The target is an ArsR family transcriptional regulator from the Terrabacteria group, possibly one domain of the full protein. Its site is mostly helical, with hydrophobic side chains lying beside charged ones. The binder is a nanobody.

Target sequence: MELTEDIQKVSQLYKVLSDPTRLRILLILQRGELNVTAIAEELSMEQSAVSHQLKLLRQNRVVKSQREGKTIFYSLDDDHVIDILTQTFKHISHH

Starting nanobody: EVQLQESGGGLVQAGGSLRLSCAASGRTSSSLFMGWFRQAPGKEREFVAEISWSGSLTYYADSVKGRFTISRDNAKNTVYLQMNSLKPEDTAVYYCAADSIRTFEYDYWGQGTQVTVSS

Numbering runs sequentially along each chain, without an antibody scheme. The site includes the target's hydrophobic Leu27 and Phe89, basic Arg31 and acidic Glu42. Every structure and outcome here is computed, and none rests on a binding measurement.

Each trial modifies the reference, the best design so far, beginning with the starting nanobody. Changed residues always belong to the nanobody, and the residues they touch belong to the target.

## Trial 1: positions 59 and 104

What happens with glycine in place of Tyr59, which grazes target Leu34, and tyrosine in place of Phe104, which rests against Leu27, Gln30, Leu85 and Thr86?

Result: The pair is predicted to diminish binding sharply, and no reliable complex emerges. A hydroxyl may suit the largely hydrophobic patch poorly, though the loss of the ring at 59 could also be responsible.

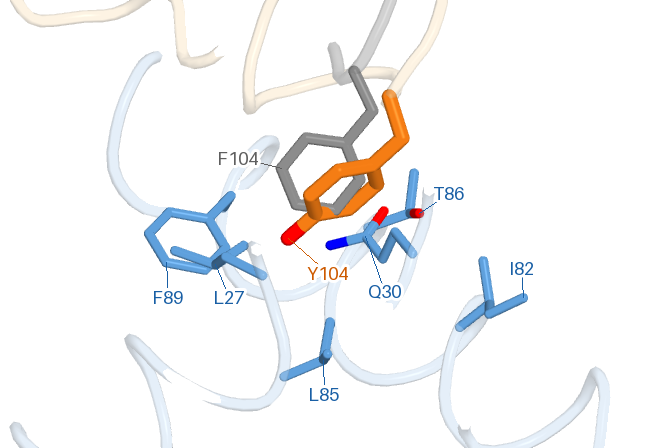
Tyrosine in place of Phe104 near Leu27, Leu85 and Thr86, with the old side chain gray, the new one orange and target residues blue. The close-ups each come from a single predicted structure, whose polar contacts are dashed; the description keeps to bonds found in a majority of the models.

## Trial 2: positions 101 and 104

In CDR3, Ile101 touches target Phe89, and Phe104 covers the Leu27 patch. How do leucine in place of Ile101 and methionine in place of Phe104 fare?

Result: This design outperforms in silico and becomes the reference. Leu101 adds Leu27 to its contacts, while Met104 trades Gln30 for Phe89. Both now span the same two hydrophobic residues, plausibly improving the fit.

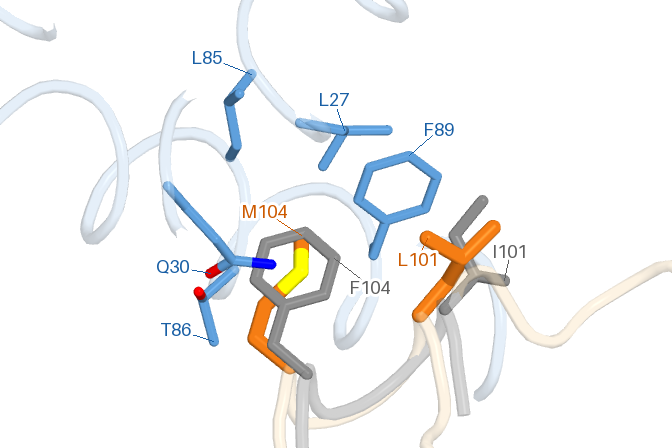
Leucine at 101 and methionine at 104 beside target Leu27 and Phe89.

## Trial 3: positions 33 and 57

Phe33 in CDR1 lies against target Arg31, and Leu57 in CDR2 against Leu34 and Glu42. What about valine in place of Phe33 and phenylalanine in place of Leu57?

Result: The combination is computed to be highly unfavorable, with no dependable docking. Valine may cover too little of the arginine, or the new ring may crowd Leu34.

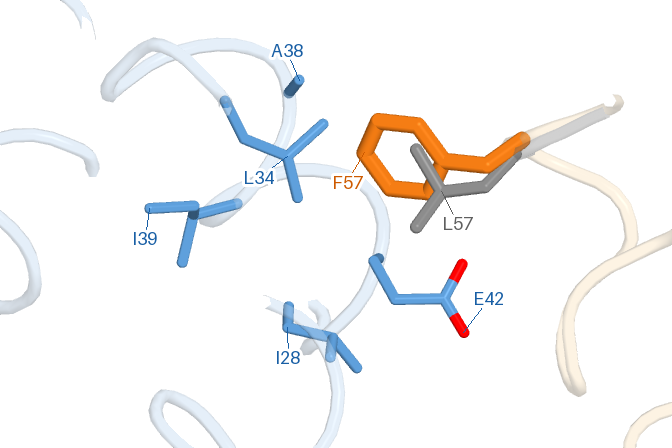
Phenylalanine at 57, overlaid on the reference pose, near target Leu34 and Glu42.

## Trial 4: positions 33, 52 and 57

Ser52 hydrogen-bonds to target Glu42. What follows from threonine in place of Ser52, with isoleucine in place of both Phe33, on Arg31, and Leu57, on Leu34?

Result: The variant underperforms badly in silico and cannot be placed with confidence. All three new side chains branch next to the backbone, so shape may matter even where chemistry is similar.

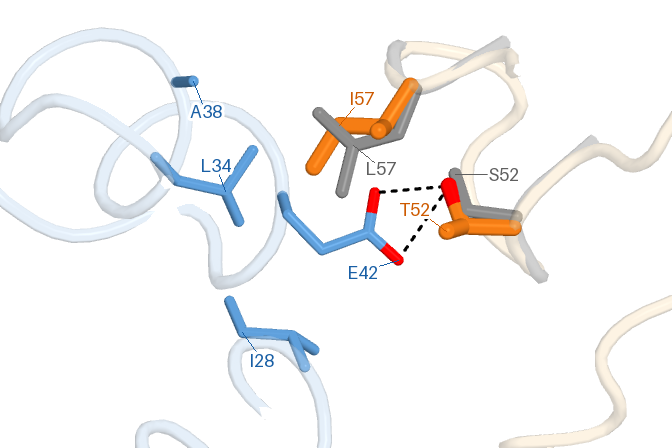
Threonine at 52 and isoleucine at 57 near target Leu34 and Glu42.

## Trial 5: positions 53, 99 and 102

Trp53 brushes target Glu42, Asp99 forms a salt bridge with Arg31, and Arg102 hydrogen-bonds to Ser93. What comes of phenylalanine in place of Trp53, tyrosine in place of Asp99 and lysine in place of Arg102?

Result: Together they are predicted to boost binding, giving a new reference. Tyr99 hydrogen-bonds to Gln30 and lies against Gln30 and Arg31, while Lys102 meets Lys90 and Ser93. Nanobody Phe53 and Ser54 gain backbone hydrogen bonds to Glu42. The lost salt bridge may be affordable because nanobody Glu50 already pairs with Arg31.

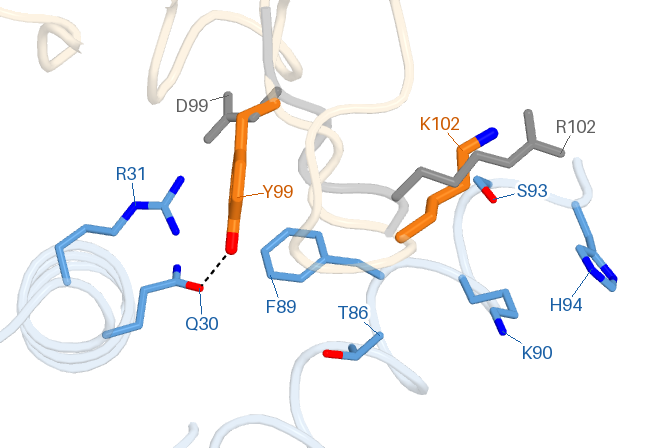
Tyrosine at 99 and lysine at 102 with target Gln30, Arg31, Lys90 and Ser93.

## Trial 6: positions 33 and 104

Met104 now touches target Leu27, Ile82, Leu85 and Thr86. What does isoleucine in place of Met104 do, alongside threonine in place of Phe33, on Arg31?

Result: The changes are computed to be strongly unfavorable, leaving the binding mode unresolved. Both shorten a contacting side chain, which may leave gaps.

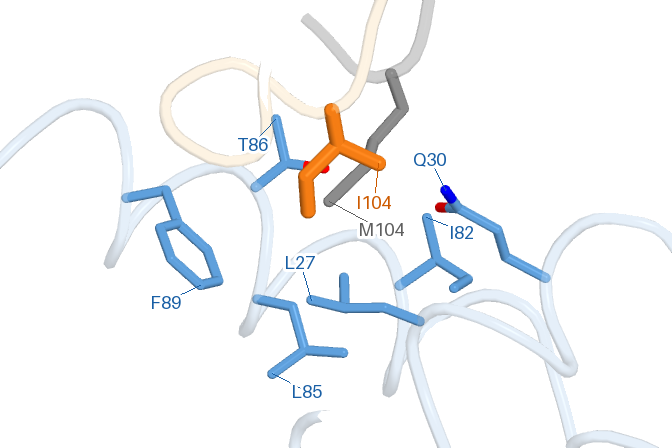
Isoleucine at 104 among target Leu27, Ile82, Leu85 and Thr86.

## Trial 7: positions 53, 57 and 106

Phe53 bonds to target Glu42 through the backbone, Leu57 contacts Leu34 and Glu42, and Tyr106 skims Arg31. What of tyrosine in place of Phe53, phenylalanine in place of Leu57 and glutamine in place of Tyr106?

Result: Predicted binding diminishes greatly, and no credible complex forms. Phe57 recurs from trial 3, making crowding a possible cause, though it is never tested alone.

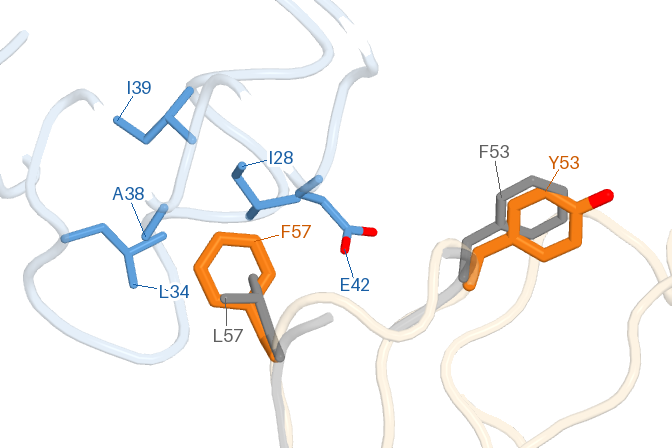
Tyrosine at 53 and phenylalanine at 57, overlaid on the reference pose, near target Leu34 and Glu42.

## Trial 8: positions 52 and 101

How does the interface respond to methionine in place of Ser52, a partner of target Glu42, and glutamine in place of Leu101, which spans Leu27 and Phe89?

Result: In silico, the design underperforms by a wide margin, with no trustworthy placement. Losing a hydroxyl beside a carboxylate and putting an amide on hydrophobic surface could each be costly.

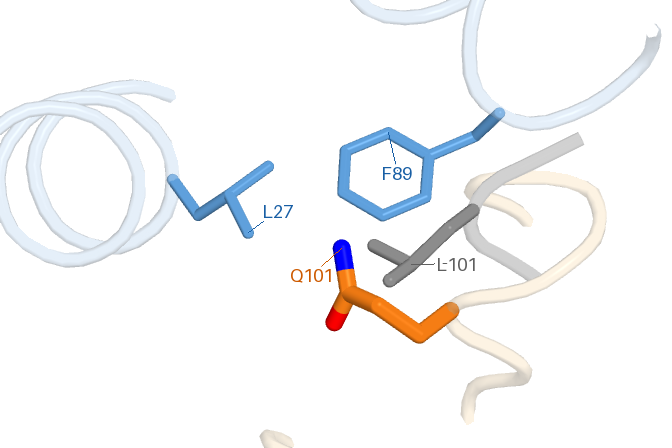
Glutamine at 101 beside target Leu27 and Phe89.

## Trial 9: positions 32, 99 and 103

Leu32 touches target Leu27, Tyr99 engages Gln30 and Arg31, and Thr103 grazes Thr86. What about glutamate in place of Leu32, leucine in place of Tyr99 and histidine in place of Thr103?

Result: The set is computed to be unfavorable. Glu32 finds no lasting partner, Leu99 keeps only Arg31, and His103 stays peripheral. The lost Leu27 contact and Gln30 hydrogen bond probably contribute.

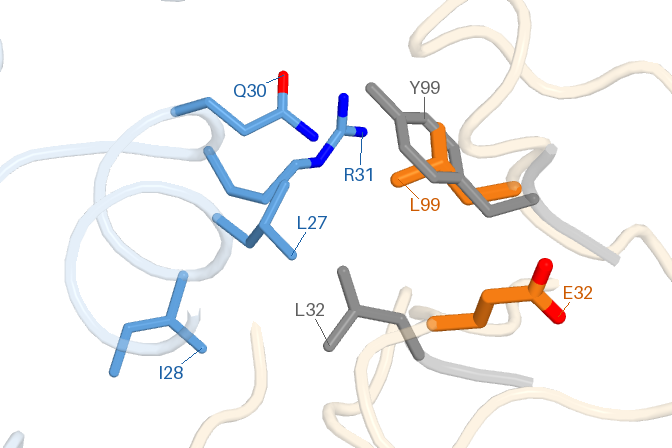
Glutamate at 32 and leucine at 99 near target Leu27, Gln30 and Arg31.

## Trial 10: positions 33, 56 and 106

Ser56 touches target Glu41 and hydrogen-bonds to Glu42, while Phe33 and, faintly, Tyr106 meet Arg31. What happens with tryptophan in place of Phe33, lysine in place of Ser56 and aspartate in place of Tyr106?

Result: They are predicted to diminish binding severely, and the docking is uncertain. The new charges complement their target neighbors on paper, but that may not compensate for altered shape.

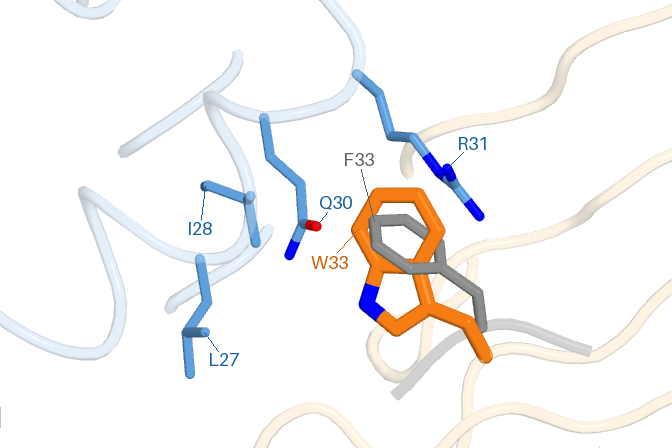
Tryptophan at 33, overlaid on the reference pose, near target Ile28 and Arg31.

## Trial 11: positions 101, 102 and 104

Leu101 and Met104 share target Leu27, and Lys102 meets Lys90 and Ser93. How do isoleucine in place of Leu101, leucine in place of Lys102 and phenylalanine in place of Met104 compare?

Result: They underperform heavily in silico. Ile101 loses Leu27, Phe104 misses Thr86, and Leu102 exchanges Lys90 for Phe89. Two changes undo trial 2, which supports that pairing, although Leu102 may share the blame.

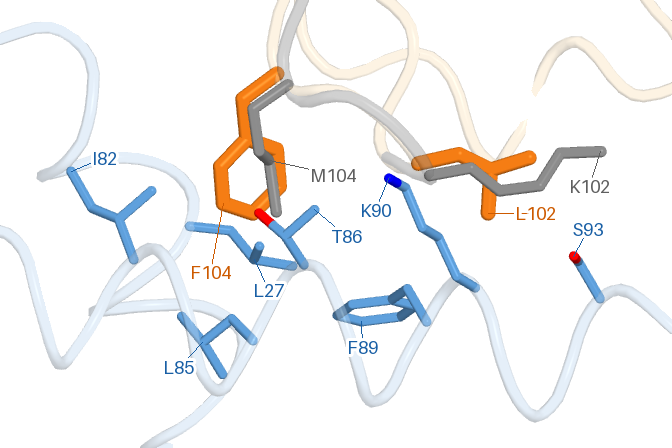
Leucine at 102 and phenylalanine at 104 with target Leu27, Phe89 and Ser93.

## Trial 12: positions 33, 57 and 99

Phe33 and Tyr99 both contact target Arg31, and Leu57 contacts Leu34. What follows from tyrosine in place of Phe33 and tryptophan in place of both Leu57 and Tyr99?

Result: The outcome is computed to be very unfavorable, without a convincing bound arrangement. Every side chain grows, so crowding is plausible.

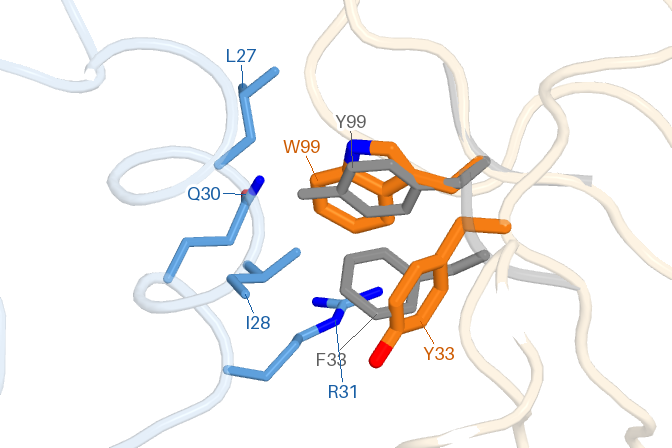
Tyrosine at 33 and tryptophan at 99, overlaid on the reference pose, near target Gln30 and Arg31.

## Trial 13: positions 99 and 102

What about aspartate in place of Tyr99, on target Gln30 and Arg31, and arginine in place of Lys102, on Lys90 and Ser93?

Result: This return to the starting residues is predicted to diminish binding. The Arg31 salt bridge reappears, but these positions lose Gln30 and Lys90, and nanobody Ser54 loses its backbone bond to Glu42. With Phe53 unchanged, Tyr99 and Lys102 earn credit as a pair.

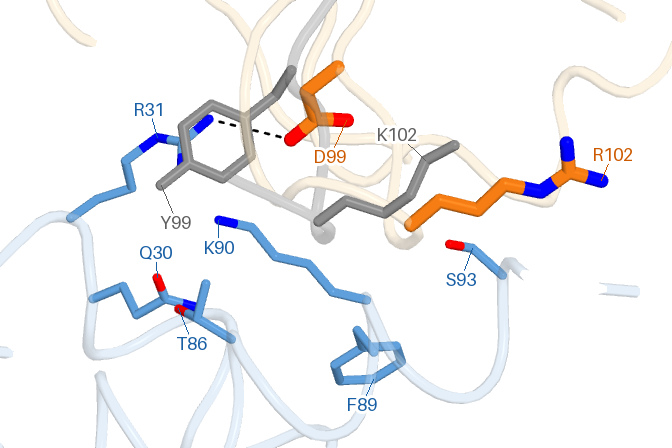
Aspartate at 99 and arginine at 102 near target Arg31 and Ser93.

## Trial 14: positions 53, 104 and 106

Phe53 bonds to target Glu42, Met104 sits on the Leu27 patch, and Tyr106 brushes Arg31. What comes of lysine in place of Phe53, tyrosine in place of Met104 and glutamate in place of Tyr106?

Result: The variant falls far short of the reference in silico. The nanobody shifts, Lys53 only grazes Glu42, and neither Tyr104 nor Glu106 holds a contact. As in trial 1, tyrosine may fit the patch poorly.

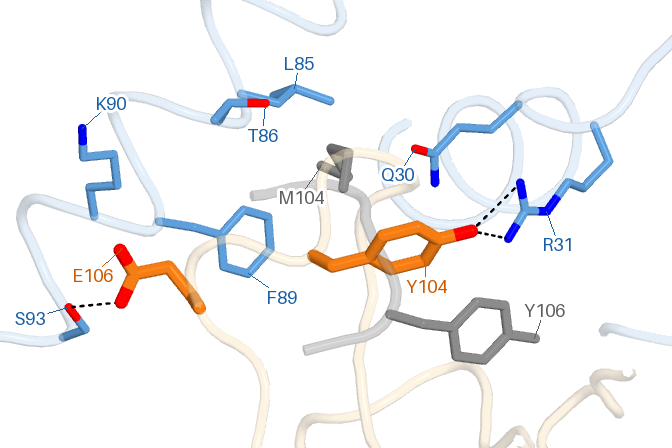
Tyrosine at 104 and glutamate at 106 with target Arg31, Thr86 and Phe89.

## Trial 15: positions 31, 59 and 103

Nanobody Ser31 has no stable contact, Tyr59 now lies against target Arg31, and Thr103 skims Thr86. What of threonine in place of Ser31, tryptophan in place of Tyr59 and serine in place of Thr103?

Result: The trio is computed to be favorable and becomes the reference. Trp59 stays on Arg31, Thr31 remains free, and Ser103 grazes Thr86 and Lys90. A broader ring may cover the arginine better, but Met104 loses Ile82 and Leu85, and the contacts do not clearly explain the gain.

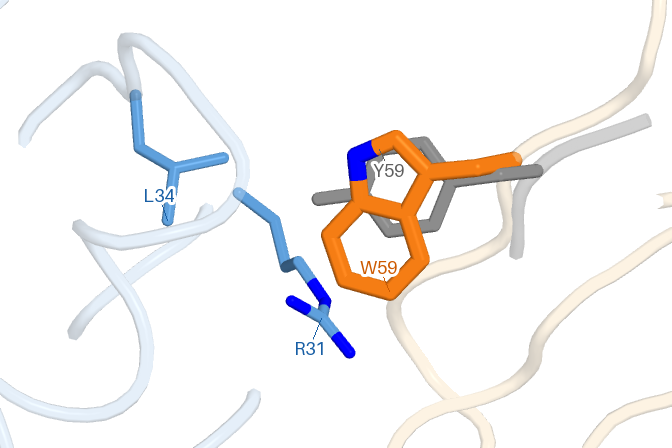
Tryptophan at 59 beside target Arg31 and Leu34.

## Trial 16: positions 56 and 106

What happens with leucine in place of Ser56, on target Glu41 and Glu42, and arginine in place of Tyr106, at the edge of Arg31?

Result: The pair is predicted to diminish binding markedly. Leu56 keeps Glu41 but cannot supply serine's hydrogen bond to Glu42. Arg106 brings positive charge close to Arg31, probably adding repulsion.

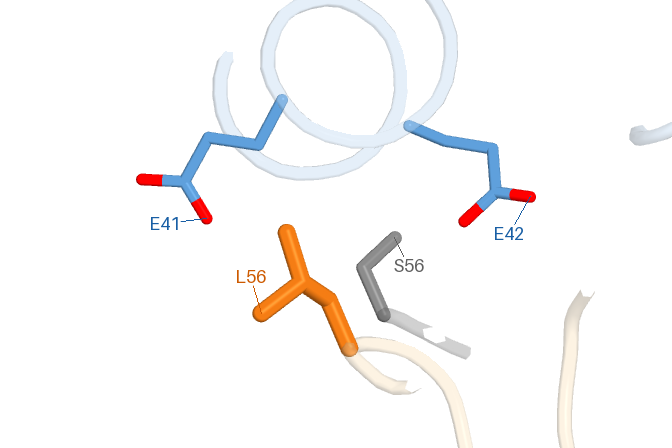
Leucine at 56 beside target Glu41 and Glu42.

## Trial 17: positions 33 and 101

Phe33 now touches target Gln30 and Arg31, while Leu101 spans Leu27 and Phe89. How do tryptophan in place of Phe33 and threonine in place of Leu101 fare?

Result: The design greatly underperforms in silico. Trp33 trades Gln30 for Ile28, and Thr101 scarcely reaches Phe89. Lost hydrophobic cover is a likely contributor.

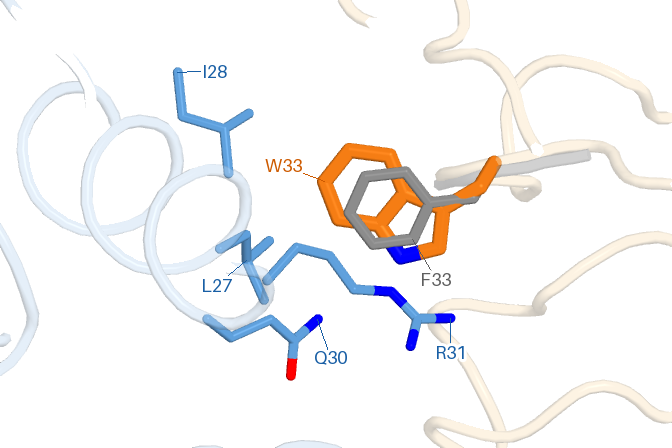
Tryptophan at 33 near target Ile28, Gln30 and Arg31.

## Trial 18: positions 32, 53 and 56

Leu32 contacts target Leu27, and Phe53 and Ser56 both bond to Glu42. What about methionine in place of Leu32, threonine in place of Phe53 and isoleucine in place of Ser56?

Result: Computed binding is far less favorable. Met32 makes no lasting contact, and positions 53, 54 and 56 each lose a hydrogen bond to Glu42. Nanobody Leu101 also leaves Leu27 and Phe89, suggesting a broadly loosened interface.

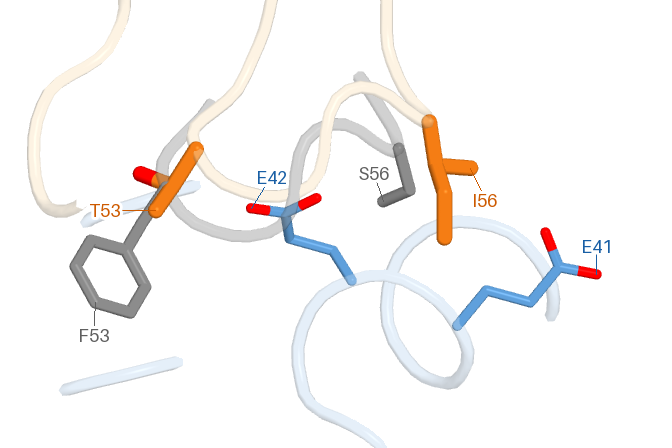
Threonine at 53 and isoleucine at 56 near target Glu41 and Glu42.

## Trial 19: positions 33, 101 and 106

Phe33 and Tyr106 border target Arg31, and Leu101 covers Leu27 and Phe89. What follows from tyrosine in place of Phe33, glutamate in place of Leu101 and lysine in place of Tyr106?

Result: A large drop in binding is predicted, with no well-defined complex. A carboxylate on hydrophobic surface and a positive charge near Arg31 are both plausible causes.

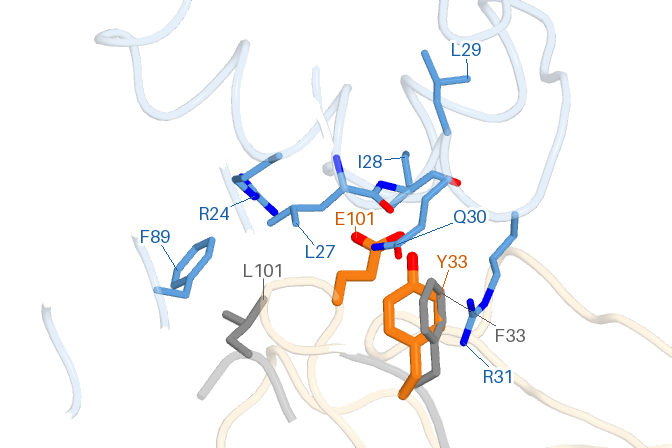
Tyrosine at 33 and glutamate at 101, overlaid on the reference pose, near target Leu27, Arg31 and Phe89.

## What this target wants

The best design comes from trial 15 and carries the changes of trials 2, 5 and 15. It far outperforms the starting nanobody in silico, and its predicted interface is moderately confident.

Final nanobody: EVQLQESGGGLVQAGGSLRLSCAASGRTSSTLFMGWFRQAPGKEREFVAEISFSGSLTWYADSVKGRFTISRDNAKNTVYLQMNSLKPEDTAVYYCAAYSLKSMEYDYWGQGTQVTVSS

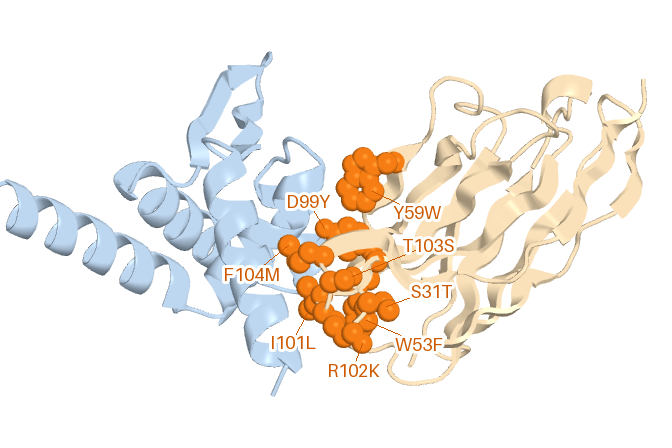
The final complex, with the target pale blue, the nanobody pale orange and side chains that differ from the start as orange spheres.

On the target's Leu27 and Phe89, the predictions favor hydrophobic side chains of the right shape: Leu101 and Met104, with Leu32 also on Leu27. Nearby, Lys102 touches target Ser93.

Around target Arg31, they favor a salt bridge from Glu50 and aromatic cover from Phe33, Trp59 and Tyr99, the last also hydrogen-bonding to Gln30. At target Glu42, they favor small hydrogen-bond donors in Ser52, Ser54 and Ser56, backbone bonds from Phe53 and Ser54, and Leu57 alongside on Leu34.

The predictions discourage polar residues at 101, tyrosine at 104, larger side chains at 52 and 56, and replacement of Phe33, Leu57 or Tyr106, especially a positive charge near target Arg31. Every trial combines changes, so these preferences are inferred from patterns and not established one position at a time.